# Designing a nanobody against a bacterial tyrosine recombinase

The target was a bacterial tyrosine-type recombinase/integrase.

Target sequence: MLAWADIRPGDILKATRKTNYARVDAKDLPRLLNQIEVYPGAHVTRLAMKLMALTFVRTGELIGARWEEFDLPAARWDIPAERMKMRTPHIVPLATQTLEVLGMLRELSGNSEWVFPGDRNAKQHMSNNTILKCLERMGYKGEMTGHGFRGLASTILHEQGYAHEHIELQLAHAPRNAVSAAYNHALHLKARAKMMQDWTDFLELAQRGGKILPFEGAAA

Starting nanobody, numbered sequentially along the chain: QVQLVESGGGLVQAGGSLRLSCAASGSISSIYLMGWYRQAPGKQRDFLAVINEGGGTDYADSVKGRFTISRDNAKNTAYLQMNSLKVEDTAVYYCAAIVYGEYLIRYWGQGTQVTVSS

Predicted structure:
Amino acid sequence: MLAWADIRPGDILKATRKTNYARVDAKDLPRLLNQIEVYPGAHVTRLAMKLMALTFVRTGELIGARWEEFDLPAARWDIPAERMKMRTPHIVPLATQTLEVLGMLRELSGNSEWVFPGDRNAKQHMSNNTILKCLERMGYKGEMTGHGFRGLASTILHEQGYAHEHIELQLAHAPRNAVSAAYNHALHLKARAKMMQDWTDFLELAQRGGKILPFEGAAA
Amino acid sequence: QVQLVESGGGLVQAGGSLRLSCAASGSISSIYLMGWYRQAPGKQRDFLAVINEGGGTDYADSVKGRFTISRDNAKNTAYLQMNSLKVEDTAVYYCAAIVYGEYLIRYWGQGTQVTVSS
Repeated sequence: MLAWADIRPGDILKATRKTNYARVDAKDLPRLLNQIEVYPGAHVTRLAMKLMALTFVRTGELIGARWEEFDLPAARWDIPAERMKMRTPHIVPLATQTLEVLGMLRELSGNSEWVFPGDRNAKQHMSNNTILKCLERMGYKGEMTGHGFRGLASTILHEQGYAHEHIELQLAHAPRNAVSAAYNHALHLKARAKMMQDWTDFLELAQRGGKILPFEGAAA
Repeated sequence: QVQLVESGGGLVQAGGSLRLSCAASGSISSIYLMGWYRQAPGKQRDFLAVINEGGGTDYADSVKGRFTISRDNAKNTAYLQMNSLKVEDTAVYYCAAIVYGEYLIRYWGQGTQVTVSS
């Protein structure tokens, strides 16, 4: 697994060729978030990239999302075991900003079974390459992937002092114990919900700080 | 480690003004941005305003035109001027900062109470 102590942002970027380890430095995150915010392509695609950052699920888990998996009033997304790499269910607590994105998506694709319907074929979900191609068009070829958000989240949350166990649970990393596996996905849900709200608050703050251009002669 | 200390909160009548201060201290290399949030009882923490190192600002729509953020880089201090206060502005106001290091590290202040009476 990607342990924060063993991986630095620069080392991740140096190992980017044909792997899921590519990610930008944390210092570049505000710029990336702003580029996503102003992305000129389809609304559904822009919102998919935002949701990748906010939830840091795996790309396949995101693009295959079905509306039936979401309980918006309870602010949770339950990903069934058959859609997870580890074949155990996964709960994603939904922060305020994440619910806002889902509200916009519901206006765009609420009549589909897919949250992210395919551009050419709405009976299928978005292509696995769509997010990667968008990141490449923004200038991040070889420097960032959809999975790069997971490495960024792990590194930043550990540095900010969140519990390793909570971070690992939210990354849906495999447990070592069979008894733990049966209930692991629901452990510490209140703490994880707080962590996910704090994560999305951090992203919003960073994005807002990065979109502001200094003005010569202006105070504000 | 960086510490953020808010001050300037208190009781004020609707229509009044308050100025909050947030002083950053400790091992400060460079502050990328400073910002303000608020949290009313039983509600989520809401973003209000941010100012970056170059003086650029952004505001939540709910406070645009009433609140102004500013910054004194020499004192590592951010200010929030709050005008035309309403009862619904009652909350604990928190300062936040993101500091450059190898990573971007966010710090929170302890909060200062603002109470707006009708």

All structures were computed, and each mutation's effect was inferred from a prediction model's score for the interface, not measured.

## CDR2 and CDR3 at the target surface

The first mutant carried D58N in the binder's CDR2, where Asp58 formed salt bridges with the target's Arg208 and Lys211. Predicted binding was much weaker, and the starting sequence remained the working design. The model could not place the mutant reliably. Asparagine keeps roughly the shape of aspartate but has no charge, so charge pairing may have helped to hold this particular sequence in position.

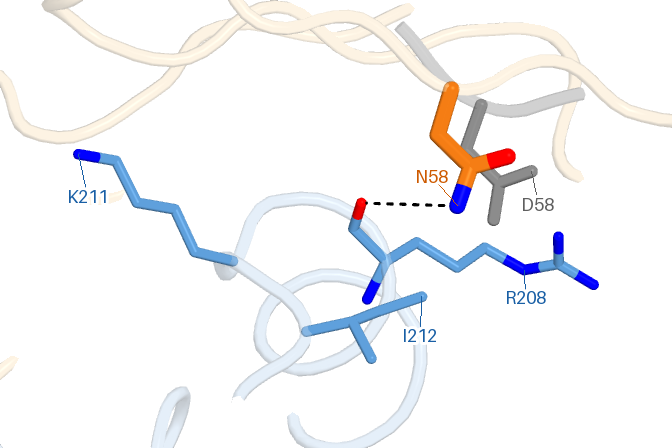
D58N is shown with the old side chain in gray, the new one in orange, and the target's Arg208, Lys211 and Ile212 in blue. The close-ups each come from a single predicted structure, whose polar contacts are dashed; the text goes by what most predictions agree on, which may be fewer bonds.

G56S added a small side chain to the same loop at Gly56, which had no consistent contact with the target. The mutant ranked lower and was set aside. Its docking was uncertain, so contacts offered no explanation. Glycine can adopt backbone angles that other residues disfavor, and the loop may have relied on that freedom.

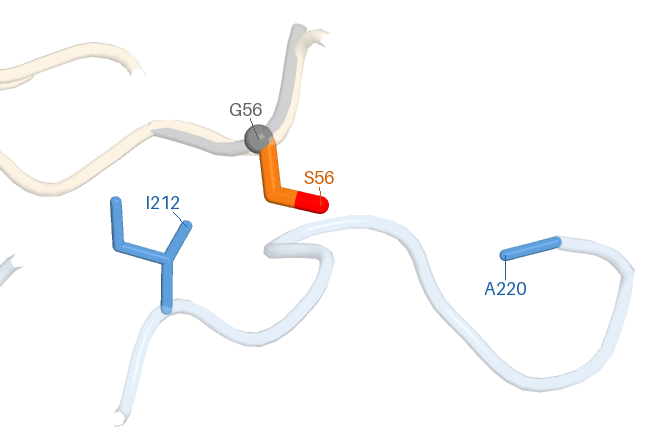
G56S is shown with the target's Ile212 and Ala220.

In CDR3, E102W put a large aromatic group in place of Glu102, another binder residue without a steady partner on the target. This mutation was predicted to be highly damaging. No dependable binding mode emerged, leaving it unclear whether the added bulk, the lost charge or a change in loop shape was responsible.

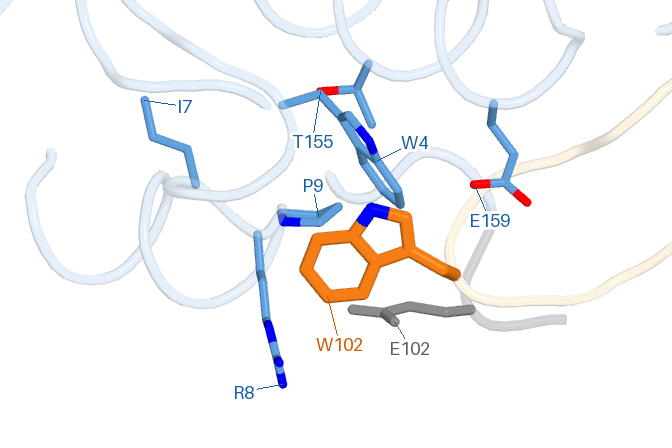
E102W is laid onto the working design's pose, with target residues including Trp4, Arg8, Thr155 and Glu159.

N52Y changed the binder's Asn52, a CDR2 residue that hydrogen-bonded to the backbone of the target's Gly209. By the score, the mutant was far inferior. Its position on the target was unresolved. A short amide can reach a backbone group at close range, and a tyrosine ring probably could neither reproduce that bond nor fit the same space.

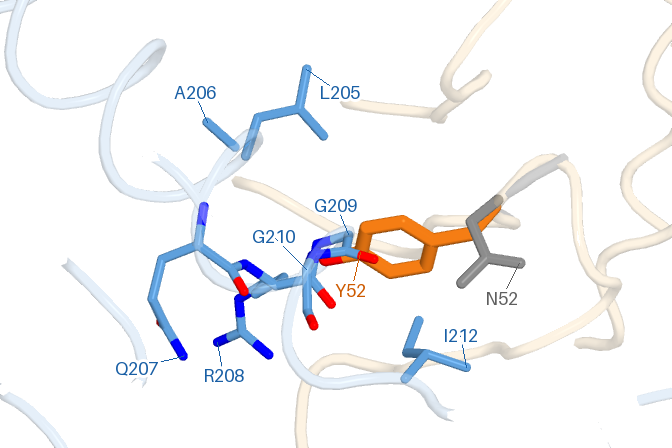
N52Y is overlaid on the working design's pose, beside the target's Leu205 through Gly210 and Ile212.

D58A cut the binder's Asp58 back to a methyl group, removing the carboxylate that paired with the target's Arg208 and Lys211. It ranked far below the working design. As with asparagine, the model found no convincing arrangement, again suggesting that the starting sequence leaned on this charge.

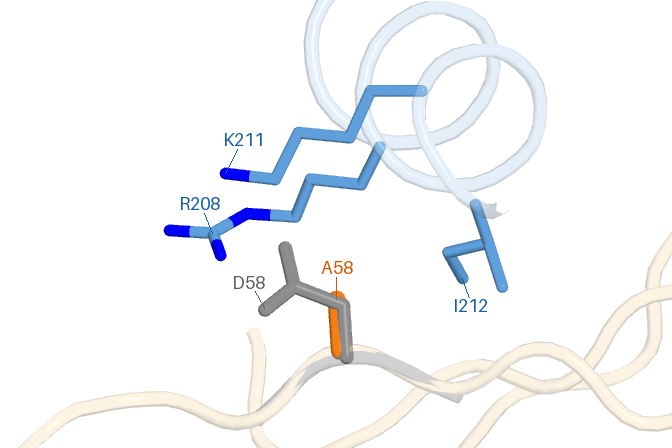
D58A is superimposed on the working design's pose, near the target's Arg208, Lys211 and Ile212.

R106K exchanged one basic residue for another in CDR3. The binder's Arg106 hydrogen-bonded to the backbone of the target's Asp198 and lay against both Asp198 and Phe202. The mutant was predicted to bind worse. Its contacts could not be read with confidence, but keeping a positive charge was evidently not enough. Side-chain shape may have counted for more.

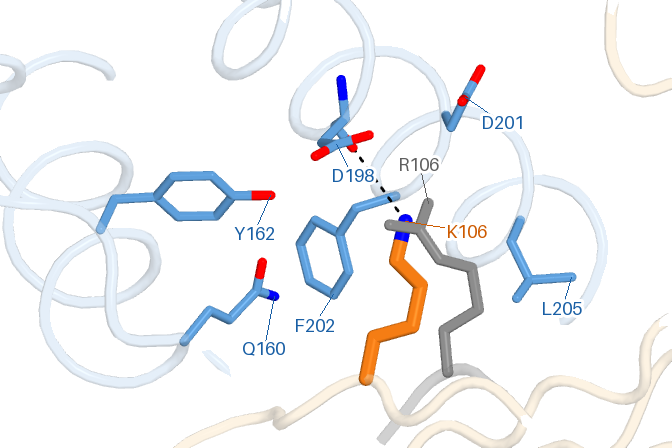
R106K is shown among target residues including Asp198, Asp201 and Phe202.

With D58L, a hydrophobic side chain replaced the binder aspartate that bridged to the target's Arg208 and Lys211. Predicted binding was far weaker. There was no trustworthy complex to inspect, although leucine plainly offers neither charge nor side-chain hydrogen bonds to these basic neighbors. Asparagine, alanine and leucine had now all failed to stand in for Asp58 in the starting background.

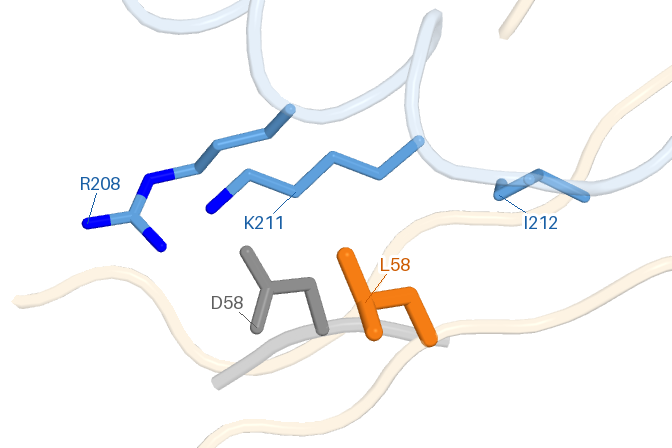
D58L is shown with the target's Arg208, Lys211 and Ile212.

## The surface around the target's Phe202

L104D introduced a carboxylate at the binder's Leu104, which nestled against the target's Ala26, Lys27, Pro30 and Phe202. The mutant ranked much lower, so the working design was still the starting sequence. The model gave no reliable placement. Leucine had linked parts of the target that are distant in sequence through largely nonpolar contacts, and aspartate would probably pay heavily to shed its water there.

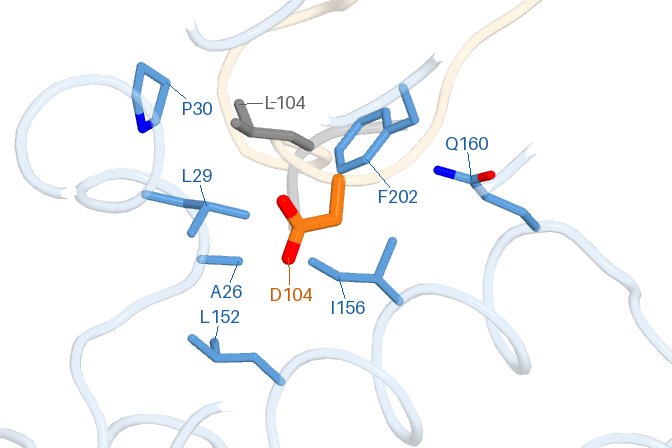
L104D is laid onto the working design's pose, among target residues including Ala26, Pro30 and Phe202.

R106L replaced the binder's Arg106 with a shorter, uncharged residue, giving up the group that bonded to the backbone of the target's Asp198 and rested on Asp198 and Phe202. This mutant was predicted to bind far better and became the working design. Leu106 sat against Phe202, and the binder's Tyr103 gained contact with the target's Ala26. Meanwhile, the binder's Tyr32 lost its hydrogen bonds to the target backbone at Gly209 and Gly210, and the binder's Tyr37 left the target's Leu205.

A compact hydrophobic group probably suited the aromatic ring of Phe202 better than the long, charged chain of arginine or lysine. The lost hydrogen bonds may have cost little, since exposed polar groups can bond to water instead.

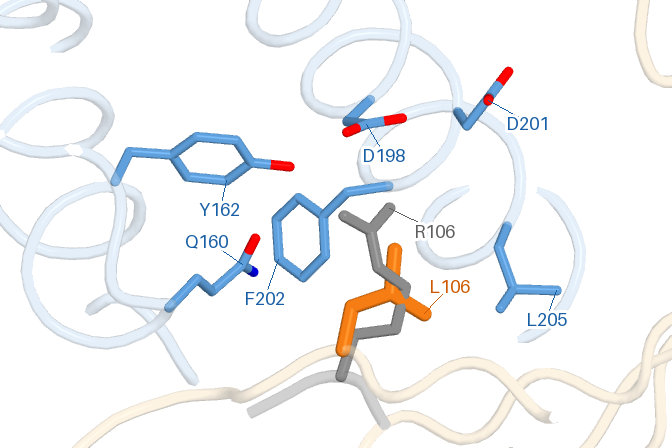
R106L is shown with target residues including Asp198, Asp201, Phe202 and Leu205.

## The basic patch at the target's Arg208 and Lys211

D58N was tried again, now alongside Leu106. The binder's Asp58 still formed salt bridges with the target's Arg208 and Lys211. Here the mutation was predicted to be advantageous, and the working design became D58N/R106L. Asn58 hydrogen-bonded to the backbone of Arg208. In CDR3, Leu104 gained a backbone hydrogen bond to the target's Glu159 and lost contact with the target's Ala26.

The same mutation had thus given opposite results in sequences that differed only at position 106. One reading is that Leu106 anchored the complex well enough to make the charge pairing dispensable, allowing a neutral amide to support a slightly different fit.

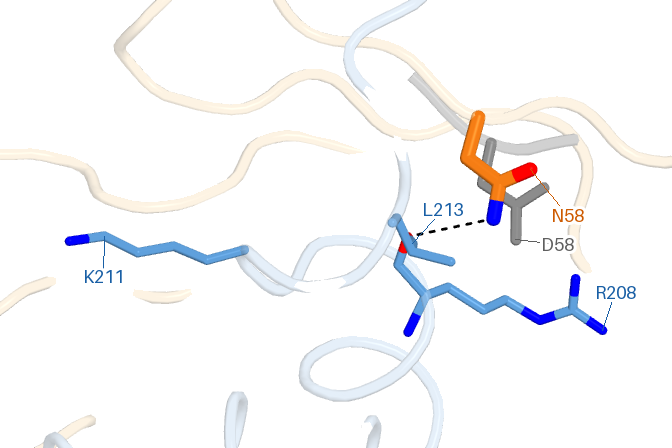
D58N is shown beside the target's Arg208, Lys211 and Leu213.

## CDR3 between the target's Glu159 and Ala206

L106I moved the branch point of the binder's Leu106, which by now touched the target's Asp201 and Phe202. The change was predicted to be tolerated, with the ranking essentially unchanged, and leucine was retained. Ile106 contacted the target's Gln160 and Phe202. Other contacts shifted in both directions: for example, the binder's Tyr37 reached the target's Asp201, while the binder's Leu33 left the target's Leu205. Either aliphatic shape seemed able to cover Phe202.

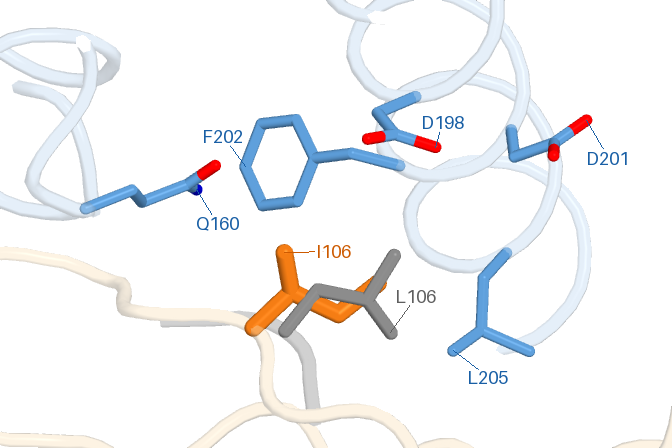
L106I is shown with target residues including Gln160, Asp201 and Phe202.

I105R placed a positive charge at the binder's Ile105, which leaned on the target's Glu159. The mutant was inferior by the score and was not kept. Arg105 touched the target's Glu159 and Gln160 and hydrogen-bonded to the Glu159 backbone, but formed no salt bridge. The backbones of the binder's Glu102, Tyr103 and Leu104 all lost their hydrogen bonds to Glu159. Accommodating arginine may have disturbed the loop's fit by more than the new bond repaid.

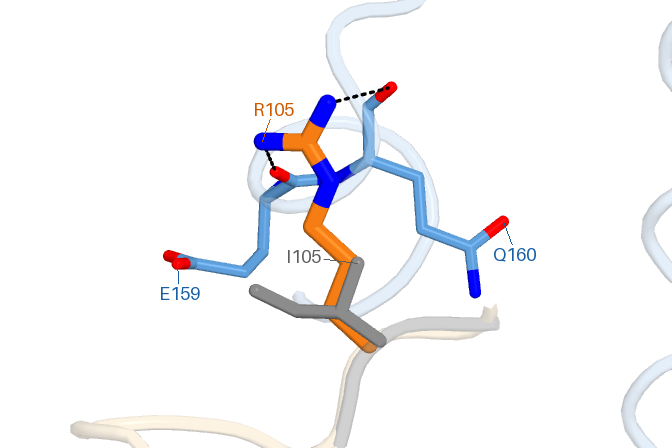
I105R is shown with the target's Glu159 and Gln160.

I98T made the binder's Ile98 smaller and more polar where it met the target's Phe202, Leu205 and Ala206. Predicted binding was much weaker. Thr98 only grazed Phe202 and Leu205, and the binder's Glu102 and Tyr103 lost their backbone bonds to the target's Glu159. Threonine keeps the branching of isoleucine, so the likely cause was reduced nonpolar bulk, together with a hydroxyl facing a hydrophobic surface.

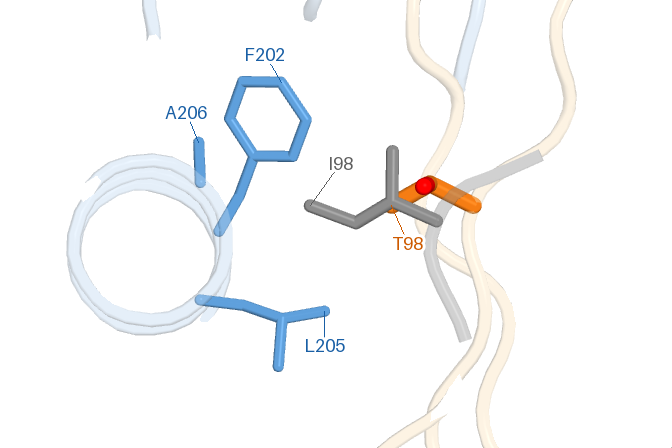
I98T is shown facing the target's Phe202, Leu205 and Ala206.

G101H added an imidazole side chain at the binder's Gly101, which only brushed the target's Glu159. The mutant ranked higher, making D58N/G101H/R106L the working design. His101 itself had no persistent contact with the target. The binder's Leu104, however, regained the target's Ala26 and made a backbone hydrogen bond to Gln160, and the binder's Asn58 settled against the target's Lys211. The binder's Glu102 lost its backbone bond to Glu159, and neighboring Tyr103 left the target's Ala26 and Thr155. Direct contacts did not explain the gain, which may have come from a change in CDR3 conformation.

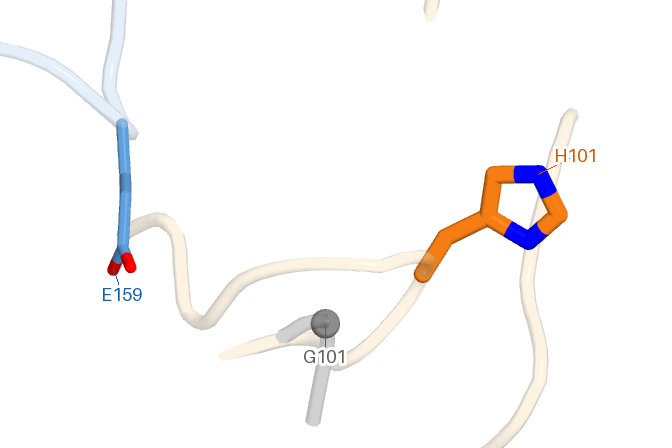
G101H is shown with the target's Glu159.

## Along the target helix from Leu205 to Lys211

N58D restored the original aspartate at the binder's Asn58, which lay against the target's Lys211. The reversion was predicted to bind far worse, and asparagine stayed. Asp58 did re-form the salt bridges with the target's Arg208 and Lys211. In CDR3, though, Leu104 lost its backbone bond to the target's Gln160 and Ile105 lost contact with that residue, even as the loop gained contacts with the target's Lys27, Pro30 and Thr155. The charge pairing may have favored a seating that suited this version of CDR3 less well. Salt bridges in a model were therefore no guarantee of a higher rank.

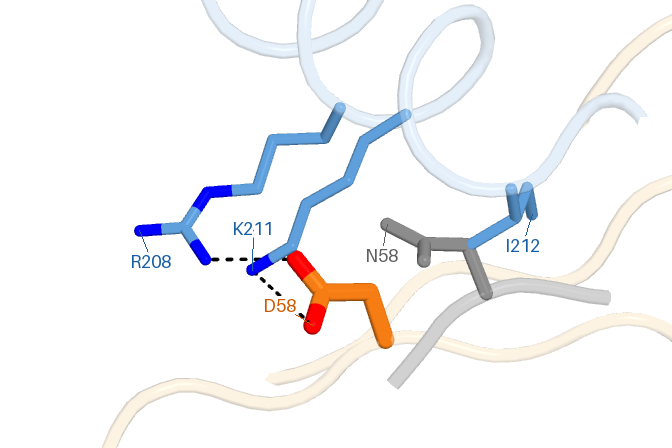
N58D is shown near the target's Arg208, Lys211 and Ile212.

G35T introduced a branched side chain in CDR1 at Gly35, which made only glancing contact with the target's Leu205. The mutation was predicted to be severely damaging and was discarded. Thr35 pressed against Leu205, but the binder's Val50 lost its own contact there. The binder's Asn58 and Trp108 also parted from the target's Lys211 and Asp201, respectively. Glycine probably left room for Leu205, and filling that space may have displaced the helix.

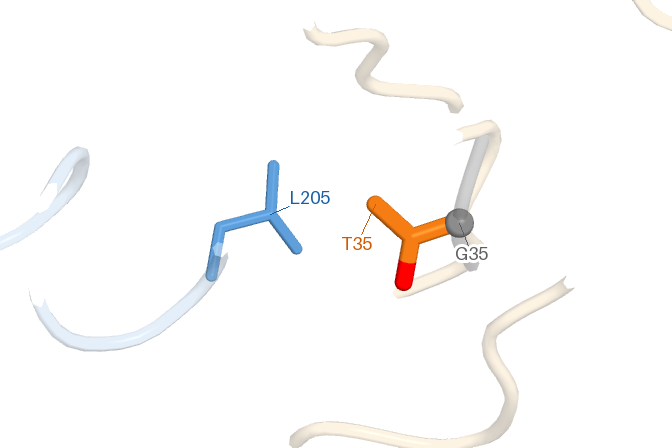
G35T is shown with the target's Leu205.

A96G removed the methyl group of the binder's Ala96, at the base of CDR3, which lightly touched the target's Leu205. This mutant ranked lower, and alanine was kept. Gly96 still skimmed Leu205, but the binder's Leu33 lost contact with it, and the binder's Leu104 lost its backbone bond to the target's Gln160. New CDR3 contacts with the target's Lys27 and Thr155 apparently did not compensate. The methyl group may have supported nearby packing or restrained the base of the loop.

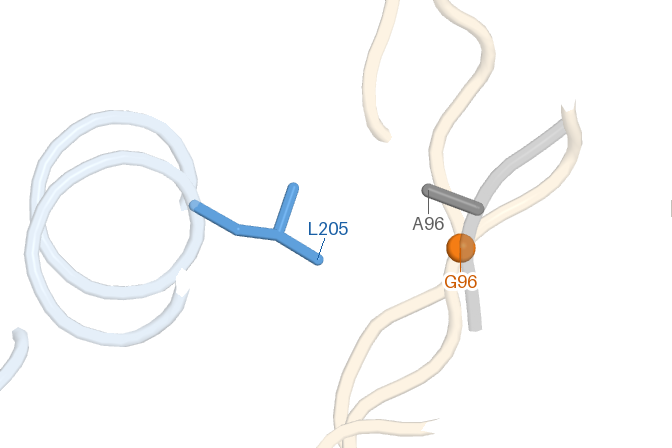
A96G is shown beside the target's Leu205.

## The interface as a whole

The best design carried D58N/G101H/R106L. It was predicted to bind far better than the starting nanobody, and its interface was modelled with confidence.

Final sequence: QVQLVESGGGLVQAGGSLRLSCAASGSISSIYLMGWYRQAPGKQRDFLAVINEGGGTNYADSVKGRFTISRDNAKNTAYLQMNSLKVEDTAVYYCAAIVYHEYLILYWGQGTQVTVSS

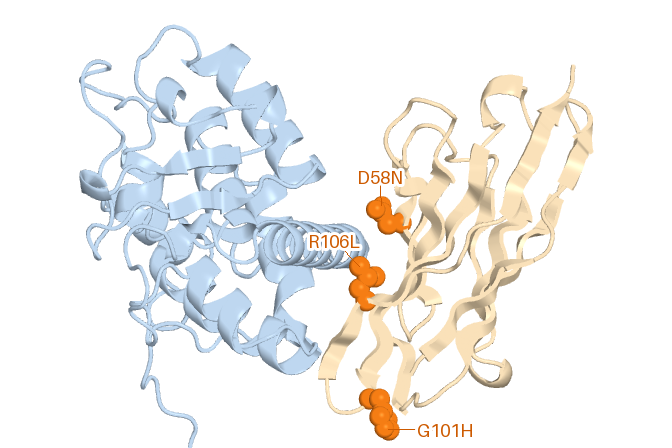
The final complex is shown with the target in pale blue, the binder in pale orange, and the side chains that differ from the start as orange spheres.

The predictions favored a binder that covered the target's hydrophobic helix face at Phe202, Leu205 and Ala206 with aliphatic side chains: isoleucine at 98, leucine at 104, and leucine or isoleucine at 106. The binder's Leu33, Tyr37 and Val50 also gathered around Leu205, where Gly35 was preferred to threonine and Ala96 to glycine. Polar contacts bordered this patch, running from the binder's Leu104 backbone to the target's Gln160, from its Tyr32 to the target's Lys27 backbone, and from its framework Arg45 to the target's Asp201. Tyr32 and Arg45 were never varied.

At binder position 58, the preference depended on context, with aspartate favored alongside Arg106 and neutral asparagine once Leu106 was present. Histidine was favored over glycine at 101, apparently indirectly, and Asn52, Gly56, Glu102 and Ile105 each outranked the replacement tried. The predictions argued against polar or charged groups on the hydrophobic patch, against extra bulk at 35 or 52, and against adding a charge merely because the target offered an opposite one nearby.